# Minibinder variants against a tail assembly chaperone

Target, a tail assembly chaperone: MSNELDNVTSFEDRNVERFGGERRETKAPFRFQIGESPVFAVEEPDSDTVMDIEEAKTSRSILKLFLGDQYTEVADYLGPEHPDTLVDVIRAMSQHFGIFDGEAAMNRSQRRSRDRRRNGRR

Starting binder: SRERLEEFYRYFKRRGGPPNFFMFVVIYLAWAASRGEPEPSDEEIEELFDYFDDFYDEMEAAQ

This is the structural model for those sequences.
Amino acid sequence: MSNELDNVTSFEDRNVERFGGERRETKAPFRFQIGESPVFAVEEPDSDTVMDIEEAKTSRSILKLFLGDQYTEVADYLGPEHPDTLVDVIRAMSQHFGIFDGEAAMNRSQRRSRDRRRNGRR
Amino acid sequence: SRERLEEFYRYFKRRGGPPNFFMFVVIYLAWAASRGEPEPSDEEIEELFDYFDDFYDEMEAAQ
């Protein structure tokens, strides 16, 4: 087993930024209903789940990642609903947890637009 | 077709903000389903996003 005291000694190097291991506020569960369904409560996803969601290529995969073992029951209530209801639920979850609020994607999109609009193309 | 893409652009923009892959997947699949269109393959959705990301910027610049 590693010894954490040895690692503490190395922190005298001022060029190392340390992240993680600290207690943090988690966001409240996202609570929702679909019509007359039970109230569902979705916990804040961890970073591994967020990265998987960013790469997901179907709404079904996104729902499974957010909902975990609640997926099947939620999907049963969502199935008869208009597709816009699915969009609304997923968007509300994303907004509640502050996921994809334009952080990296907005920066890349703005940067790509700037590069493409250089007058050498016009 | 460009007319179809412009229709989707208007639909997408109503839901707010520039595209990222996550929101594109969610919104496009819902839009396509509402039109009775088949779900794209994983490769197709990636190609569609790349094209739409550029198209969105073109449409915004034209406004």

None of these binders has been made or assayed; all structures and binding effects are computed predictions.

Variant 1. A33G+E46Q greatly reduces predicted binding relative to the starting binder, which serves as the first template. Binder E46, on helix 3, lies against target K57 and forms a salt bridge with it, while A33, on helix 2, only grazes target P83. The variant cannot be placed reliably on the target. Glutamine removes the charge and glycine tends to loosen a helix, so either swap could be responsible. Neither is kept.

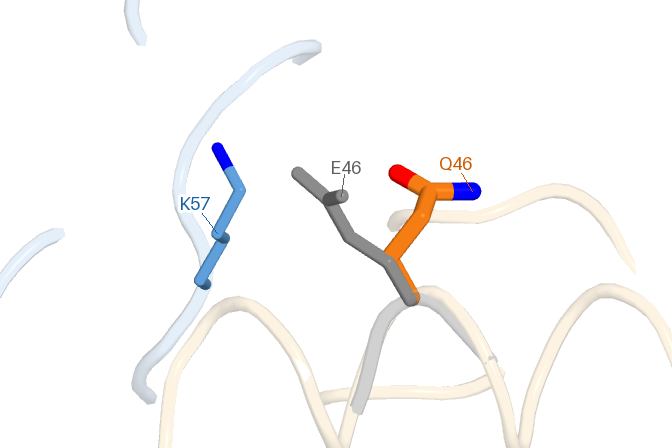
E46Q beside target K57, with the variant overlaid on the template's pose, the old side chain in gray, the new one in orange and the target in blue. Dashes in these pictures mark polar contacts in a single prediction; a bond that most other predictions lack is treated as absent in the text.

Variant 2. Y11H leaves predicted binding essentially unchanged. The tyrosine, on binder helix 1, hydrogen-bonds to target D84, whereas the shorter histidine finds no lasting partner. A salt bridge between binder D54 and target R116 also disappears. Both contacts seem dispensable here, but the swap brings no gain and the template keeps Y11.

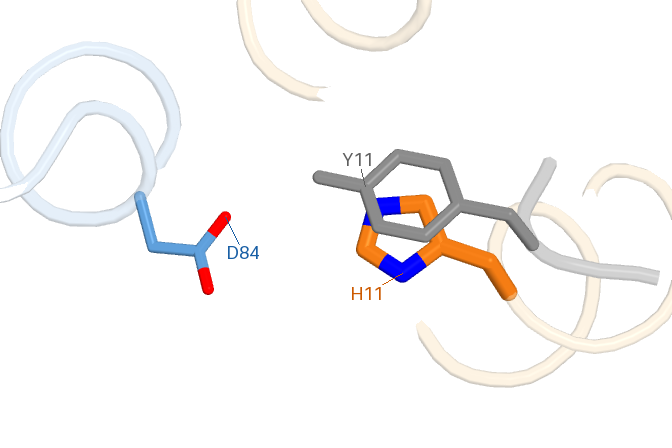
Y11H shown with target D84.

Variant 3. D57E is predicted to be tolerated, with no real change in binding. Neither acid makes a persistent target contact from this spot on binder helix 3, which may be why the extra length matters little. Binder D54 again loses its bridge to target R116 at no apparent cost. The template stays as it is.

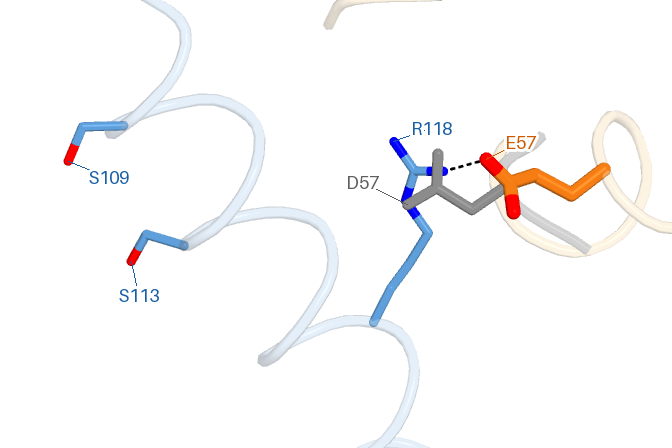
D57E with target residues S109, S113 and R118.

Variant 4. With L29N+S34N, the modelled interaction gets stronger. Both swaps lie on binder helix 2. S34 only brushes target H82 and P83, but N34 rests on P83 and hydrogen-bonds to target D84, and binder A33 settles against P83 as well. Position 29 trades leucine's packing on target T58 for faint contact with K57 and S59. The new contacts around N34 are the likelier source of the gain, although neither swap is tried alone. This variant becomes the template.

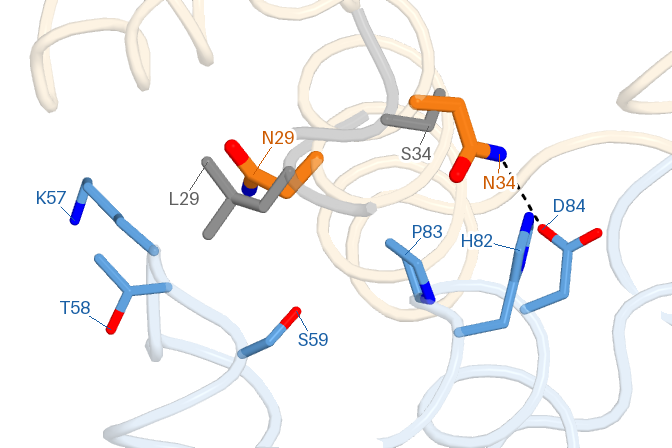
S34N and L29N with target K57, T58, S59, H82, P83 and D84.

Variant 5. N34E makes the modelled interaction weaker. The glutamate hydrogen-bonds to target H82, but it gives up asparagine's contacts with P83 and D84 and puts a negative charge near D84. Repulsion is a plausible cause of the decline. The binder also shifts: its A33 leaves target P83, its E39 meets target T58, and its helix 3 bridges to target R112 and R116 give way to a pairing with R111. N34 is retained.

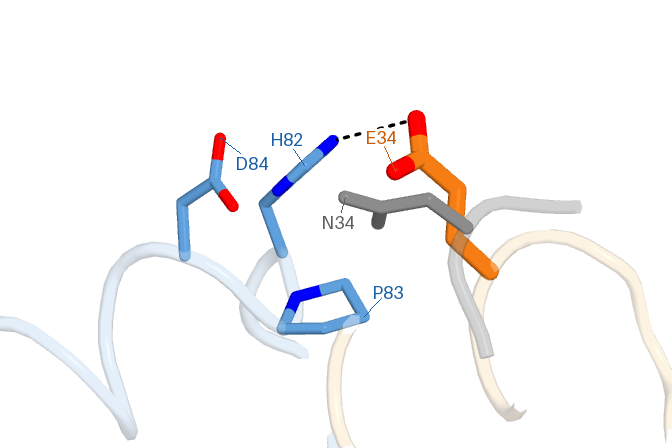
N34E next to target H82, P83 and D84.

Variant 6. N34H+I45Q is predicted to be highly damaging. In the template, binder N34 engages target P83 and D84, and I45, on helix 3, lies against target K57. No dependable binding mode emerges for the variant, so its contacts cannot be read. Histidine may fit the asparagine's site poorly, or glutamine may be too polar a neighbour for the hydrocarbon stem of K57. The pair is dropped.

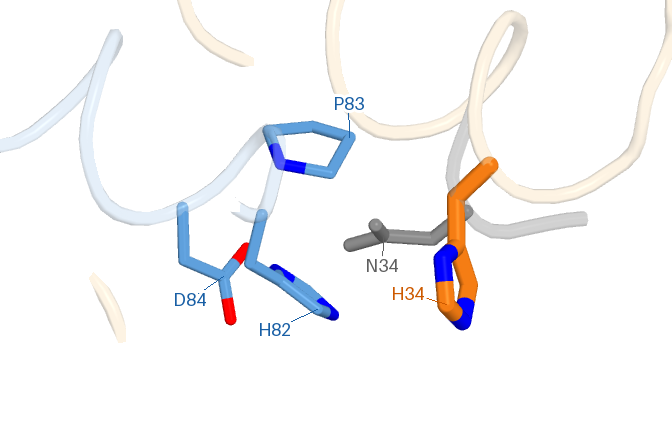
N34H with H82, P83 and D84 of the target.

Variant 7. Predicted binding falls sharply with V26G+I27W. Binder V26, in the middle of helix 2, sits against the hydrophobic target residues V87 and I90, while I27 just reaches V87. The variant has no trustworthy pose. Glycine strips away the packing side chain and tryptophan adds considerable bulk next door, so a cavity, crowding or a less stable helix could each contribute. The template is unchanged.

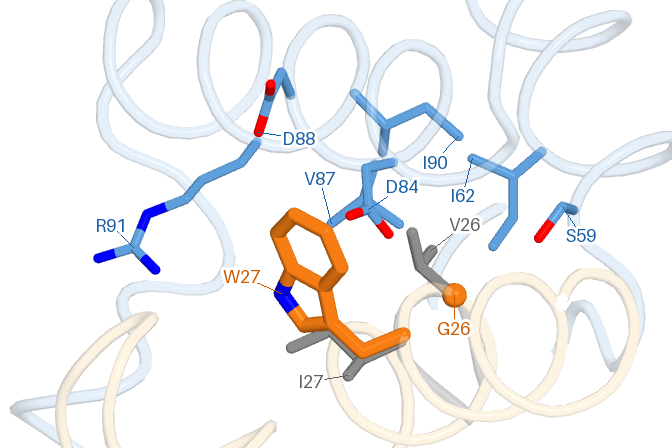
V26G and I27W overlaid on the template's pose, with target S59, I62, D84, V87, D88, I90 and R91.

Variant 8. D42S reduces predicted binding. Both aspartate and serine touch target K57 from binder helix 3, so the contact survives, but the negative charge beside the lysine is gone. That lost attraction may explain the result. Binder D53 and D54 also lose their bridges to target R112 and R116, though the latter bridge is expendable in variants 2 and 3. D42 stays.

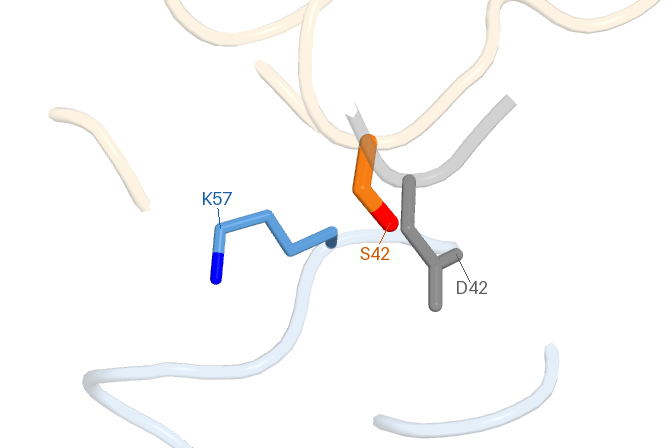
D42S alongside target K57.

Variant 9. After R15H, predicted binding is about the same. The arginine, on binder helix 1, forms a salt bridge with target D84. Histidine instead leans on D84 and V87 and preserves the backbone hydrogen bond to target R91. The pose moves, with binder D53 and D57 pairing with target R111, the bridges to R112 and R116 lapsing, and D57 approaching the like-charged target D115. Gains and losses appear to balance, and the template keeps R15.

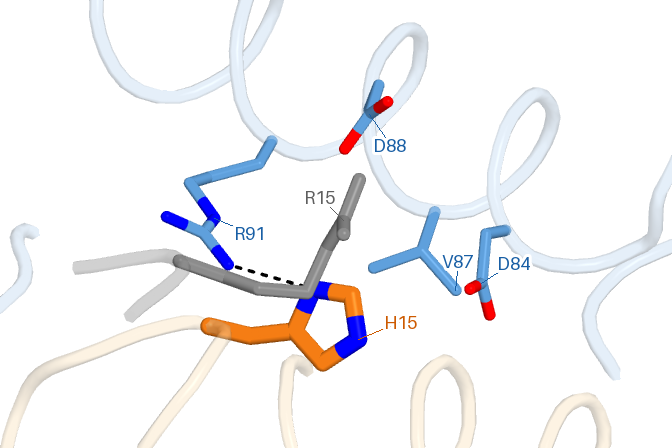
R15H among target D84, V87, D88 and R91.

Variant 10. The modelled interaction gets much weaker with F21V+V26M. On binder helix 2, F21 covers target K57 and V26 fits against target V87 and I90. The variant's placement is too uncertain to assign contacts. Valine offers the lysine less surface than an aromatic ring, and methionine may be too long for the space at position 26, but the two effects cannot be separated. Neither swap goes forward.

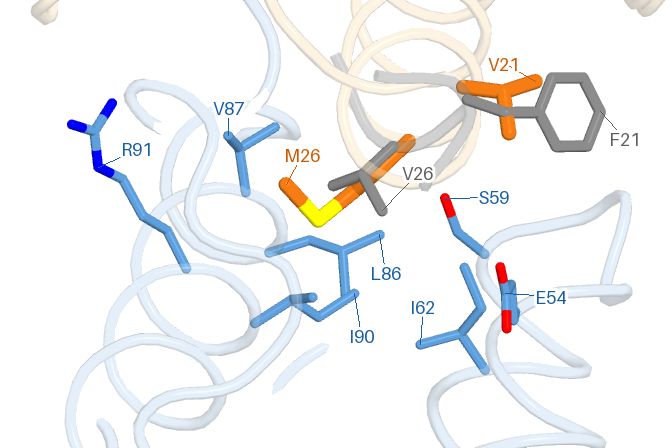
V26M and F21V superimposed on the template's pose, with target E54, S59, I62, L86, V87, I90 and R91.

Variant 11. F22D+D57G strongly reduces predicted binding. Binder F22, on helix 2, fills a largely hydrophobic pocket made of target I53, I62, F66, I90, S94 and F100. In a shifted pose, aspartate reaches only target I53, E54 and F100 and lies near the negative E103. Binder M23 picks up F100, but the bridges to target R112 and R116 are lost. Binder position 57 hardly meets the target before or after, so the loss of the ring probably dominates, although glycine could also unsettle helix 3. Both swaps are discarded.

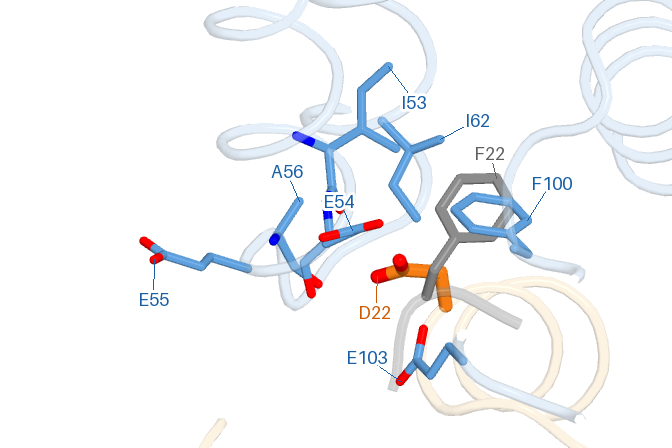
F22D with target I53, E54, E55, A56, I62, F100 and E103.

Variant 12. N20D+D53E is predicted to be damaging. Binder N20, in the loop before helix 2, hydrogen-bonds to the backbone of target F100. Aspartate, which lacks the amide donor, merely skims target F100 and A105. On helix 3, D53 has a hydrogen bond to target S109 and a salt bridge to R112, and E53 holds neither. Farther away, binder A33 leaves target P83 and N34 loses its bond to target D84. Any of these losses could contribute, and the template stands.

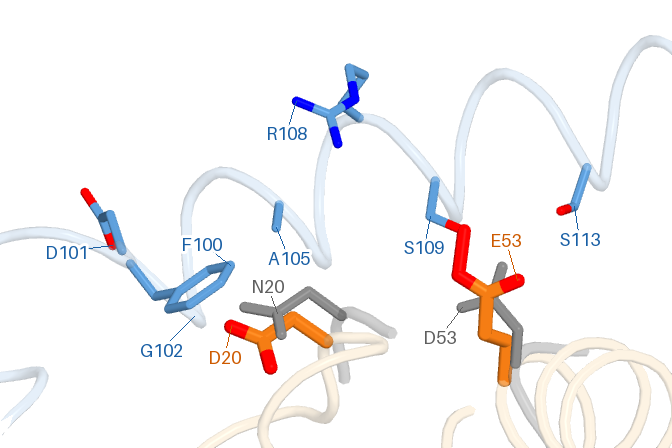
D53E and N20D with target F100, D101, G102, A105, R108, S109 and S113.

Variant 13. D53L is predicted to be advantageous. Leucine gives up the aspartate's bonds to target S109 and R112 and makes no stable target contact of its own. The pose shifts, and binder D54 parts from target R116. The contacts do not explain the gain. They do suggest that the bonds of D53 are unnecessary, which casts more suspicion on N20D in variant 12. D53L joins the template.

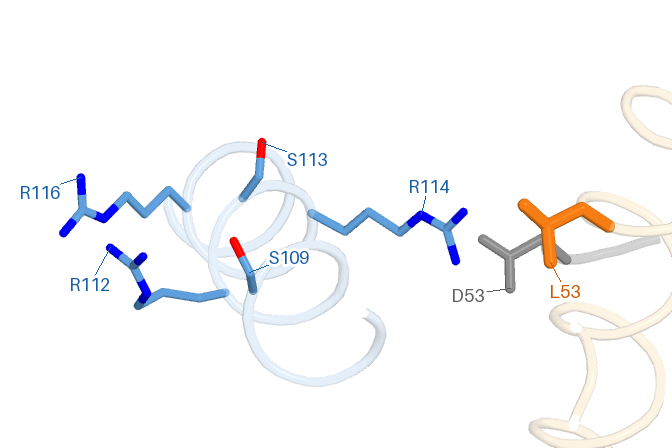
D53L with target S109, R112, S113, R114 and R116.

Variant 14. Predicted binding is improved by N29E+Y51E. Binder N29 makes only glancing contact with target K57, T58 and S59. The longer glutamate lies against T58 and hydrogen-bonds to both the backbone and side chain of S59. That serine begins a target helix, a setting that generally suits a carboxylate. Binder position 51, on helix 3, has no regular target contact as either residue, so E29 is the more likely contributor, though an indirect effect of E51 remains possible. Both swaps enter the template.

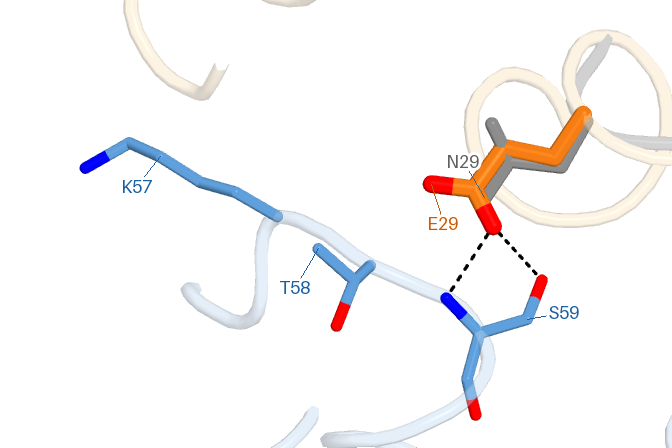
N29E with target K57, T58 and S59, the previous binder overlaid on the variant's pose.

Variant 15. With E29R+D54E, the modelled interaction gets weaker. Arginine at binder position 29 still touches target T58 and bonds to the backbone of K57, but the hydrogen bonds to S59 are gone. On binder helix 3, the acid at position 54 switches its salt bridge from target R121 to R117. Losing S59 is the more apparent cost, though the swaps are not tested separately. The template keeps E29 and D54.

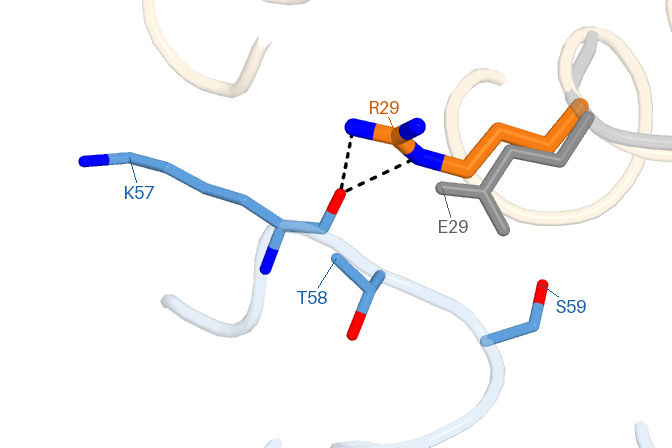
E29R beside target K57, T58 and S59.

Variant 16. P18R+E47D greatly reduces predicted binding. Binder P18, in the loop between helices 1 and 2, rests on target D101, and arginine finds no steady partner despite the acidic residues nearby. Position 47, on binder helix 3, has no persistent target contact in either form. Proline's packing and its stiffening of the loop may both matter, while aspartate's lower helix propensity could add to the loss. Neither swap is adopted.

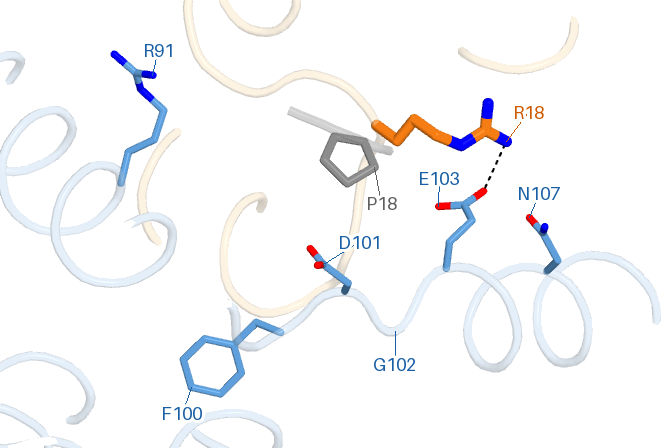
P18R with target R91, F100, D101, G102, E103 and N107.

Variant 17. I45R+F49W makes the modelled interaction far weaker. Binder I45 packs against target K57, but arginine, which shares the lysine's charge, does not. Neither aromatic residue at position 49, a turn along helix 3, engages the target consistently. The binder moves, and although its R15 gains packing on target D84, its loop residues G16, P18 and N20 let go of target R91, D101 and F100, respectively. Repulsion from K57 or the bulk of tryptophan could drive that movement. The pair is set aside.

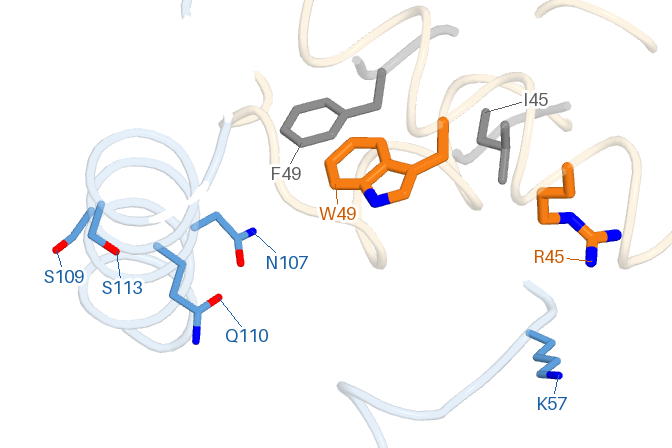
I45R and F49W with target K57, N107, S109, Q110 and S113.

Variant 18. D42M is predicted to be severely damaging. Methionine still lies against target K57, and binder E29 even gains packing on target S59, so the contacts alone do not account for the drop. As with serine in variant 8, however, a neutral side chain replaces an acid. Together the two results suggest that negative charge near K57 matters more here than contact alone. The template retains D42.

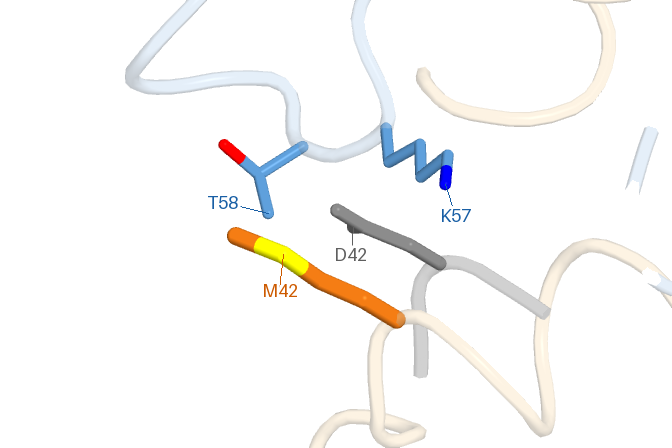
D42M next to target K57 and T58.

Variant 19. Predicted binding is much reduced by M23E+V25T. On binder helix 2, M23 lies along target R91 and V25 rests on target K57 and T58. The variant yields no reliable pose. Although glutamate could in principle pair with arginine, and threonine is close to valine in shape, both swaps make the binding face more polar. Lost hydrophobic packing is a reasonable inference, but it cannot be assigned to one position. Neither swap is kept.

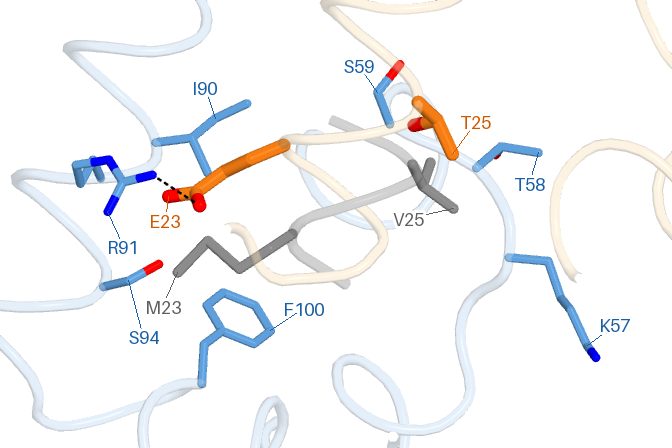
V25T and M23E overlaid on the template's pose, with target K57, T58, S59, I90, R91, S94 and F100.

The best design overall is variant 14, which differs from the start by L29E+S34N+Y51E+D53L. Its predicted binding is greatly improved over that of the starting binder, and its interface is modelled with confidence.

Final binder: SRERLEEFYRYFKRRGGPPNFFMFVVIYEAWAANRGEPEPSDEEIEELFDEFLDFYDEMEAAQ

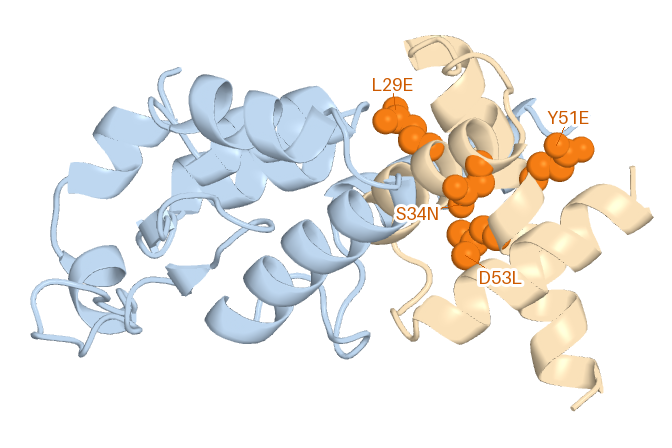
The whole final complex, with the target in pale blue, the binder in pale orange and the side chains that differ from the start as orange spheres.

The predictions favor a binder whose helix 2 presents a hydrophobic centre: an aromatic F22 in the pocket lined by target I53, I62, F66, I90 and F100, a compact V26 against target V87 and I90, and M23 along target R91. Target K57 is best surrounded by both nonpolar and acidic side chains, here binder F21, V25 and I45 together with D42 and E46. The evidence for D42 comes from single swaps, while the other preferences are inferred from paired ones.

Around that centre, the predictions favor well-placed hydrogen bonds, with a binder glutamate at 29 for target S59, an asparagine at 34 for target D84, and a loop that keeps P18 and N20 against target D101 and F100. Binder positions 11 and 15 each tolerate histidine. The salt bridges to target R112 and R116 appear optional, and leucine does better than aspartate at binder position 53. The changes to avoid, by these predictions, are removing the acid at binder position 42, placing an acid at 34 beside target D84 or a base at 45 beside target K57, and making the hydrophobic centre smaller or more polar.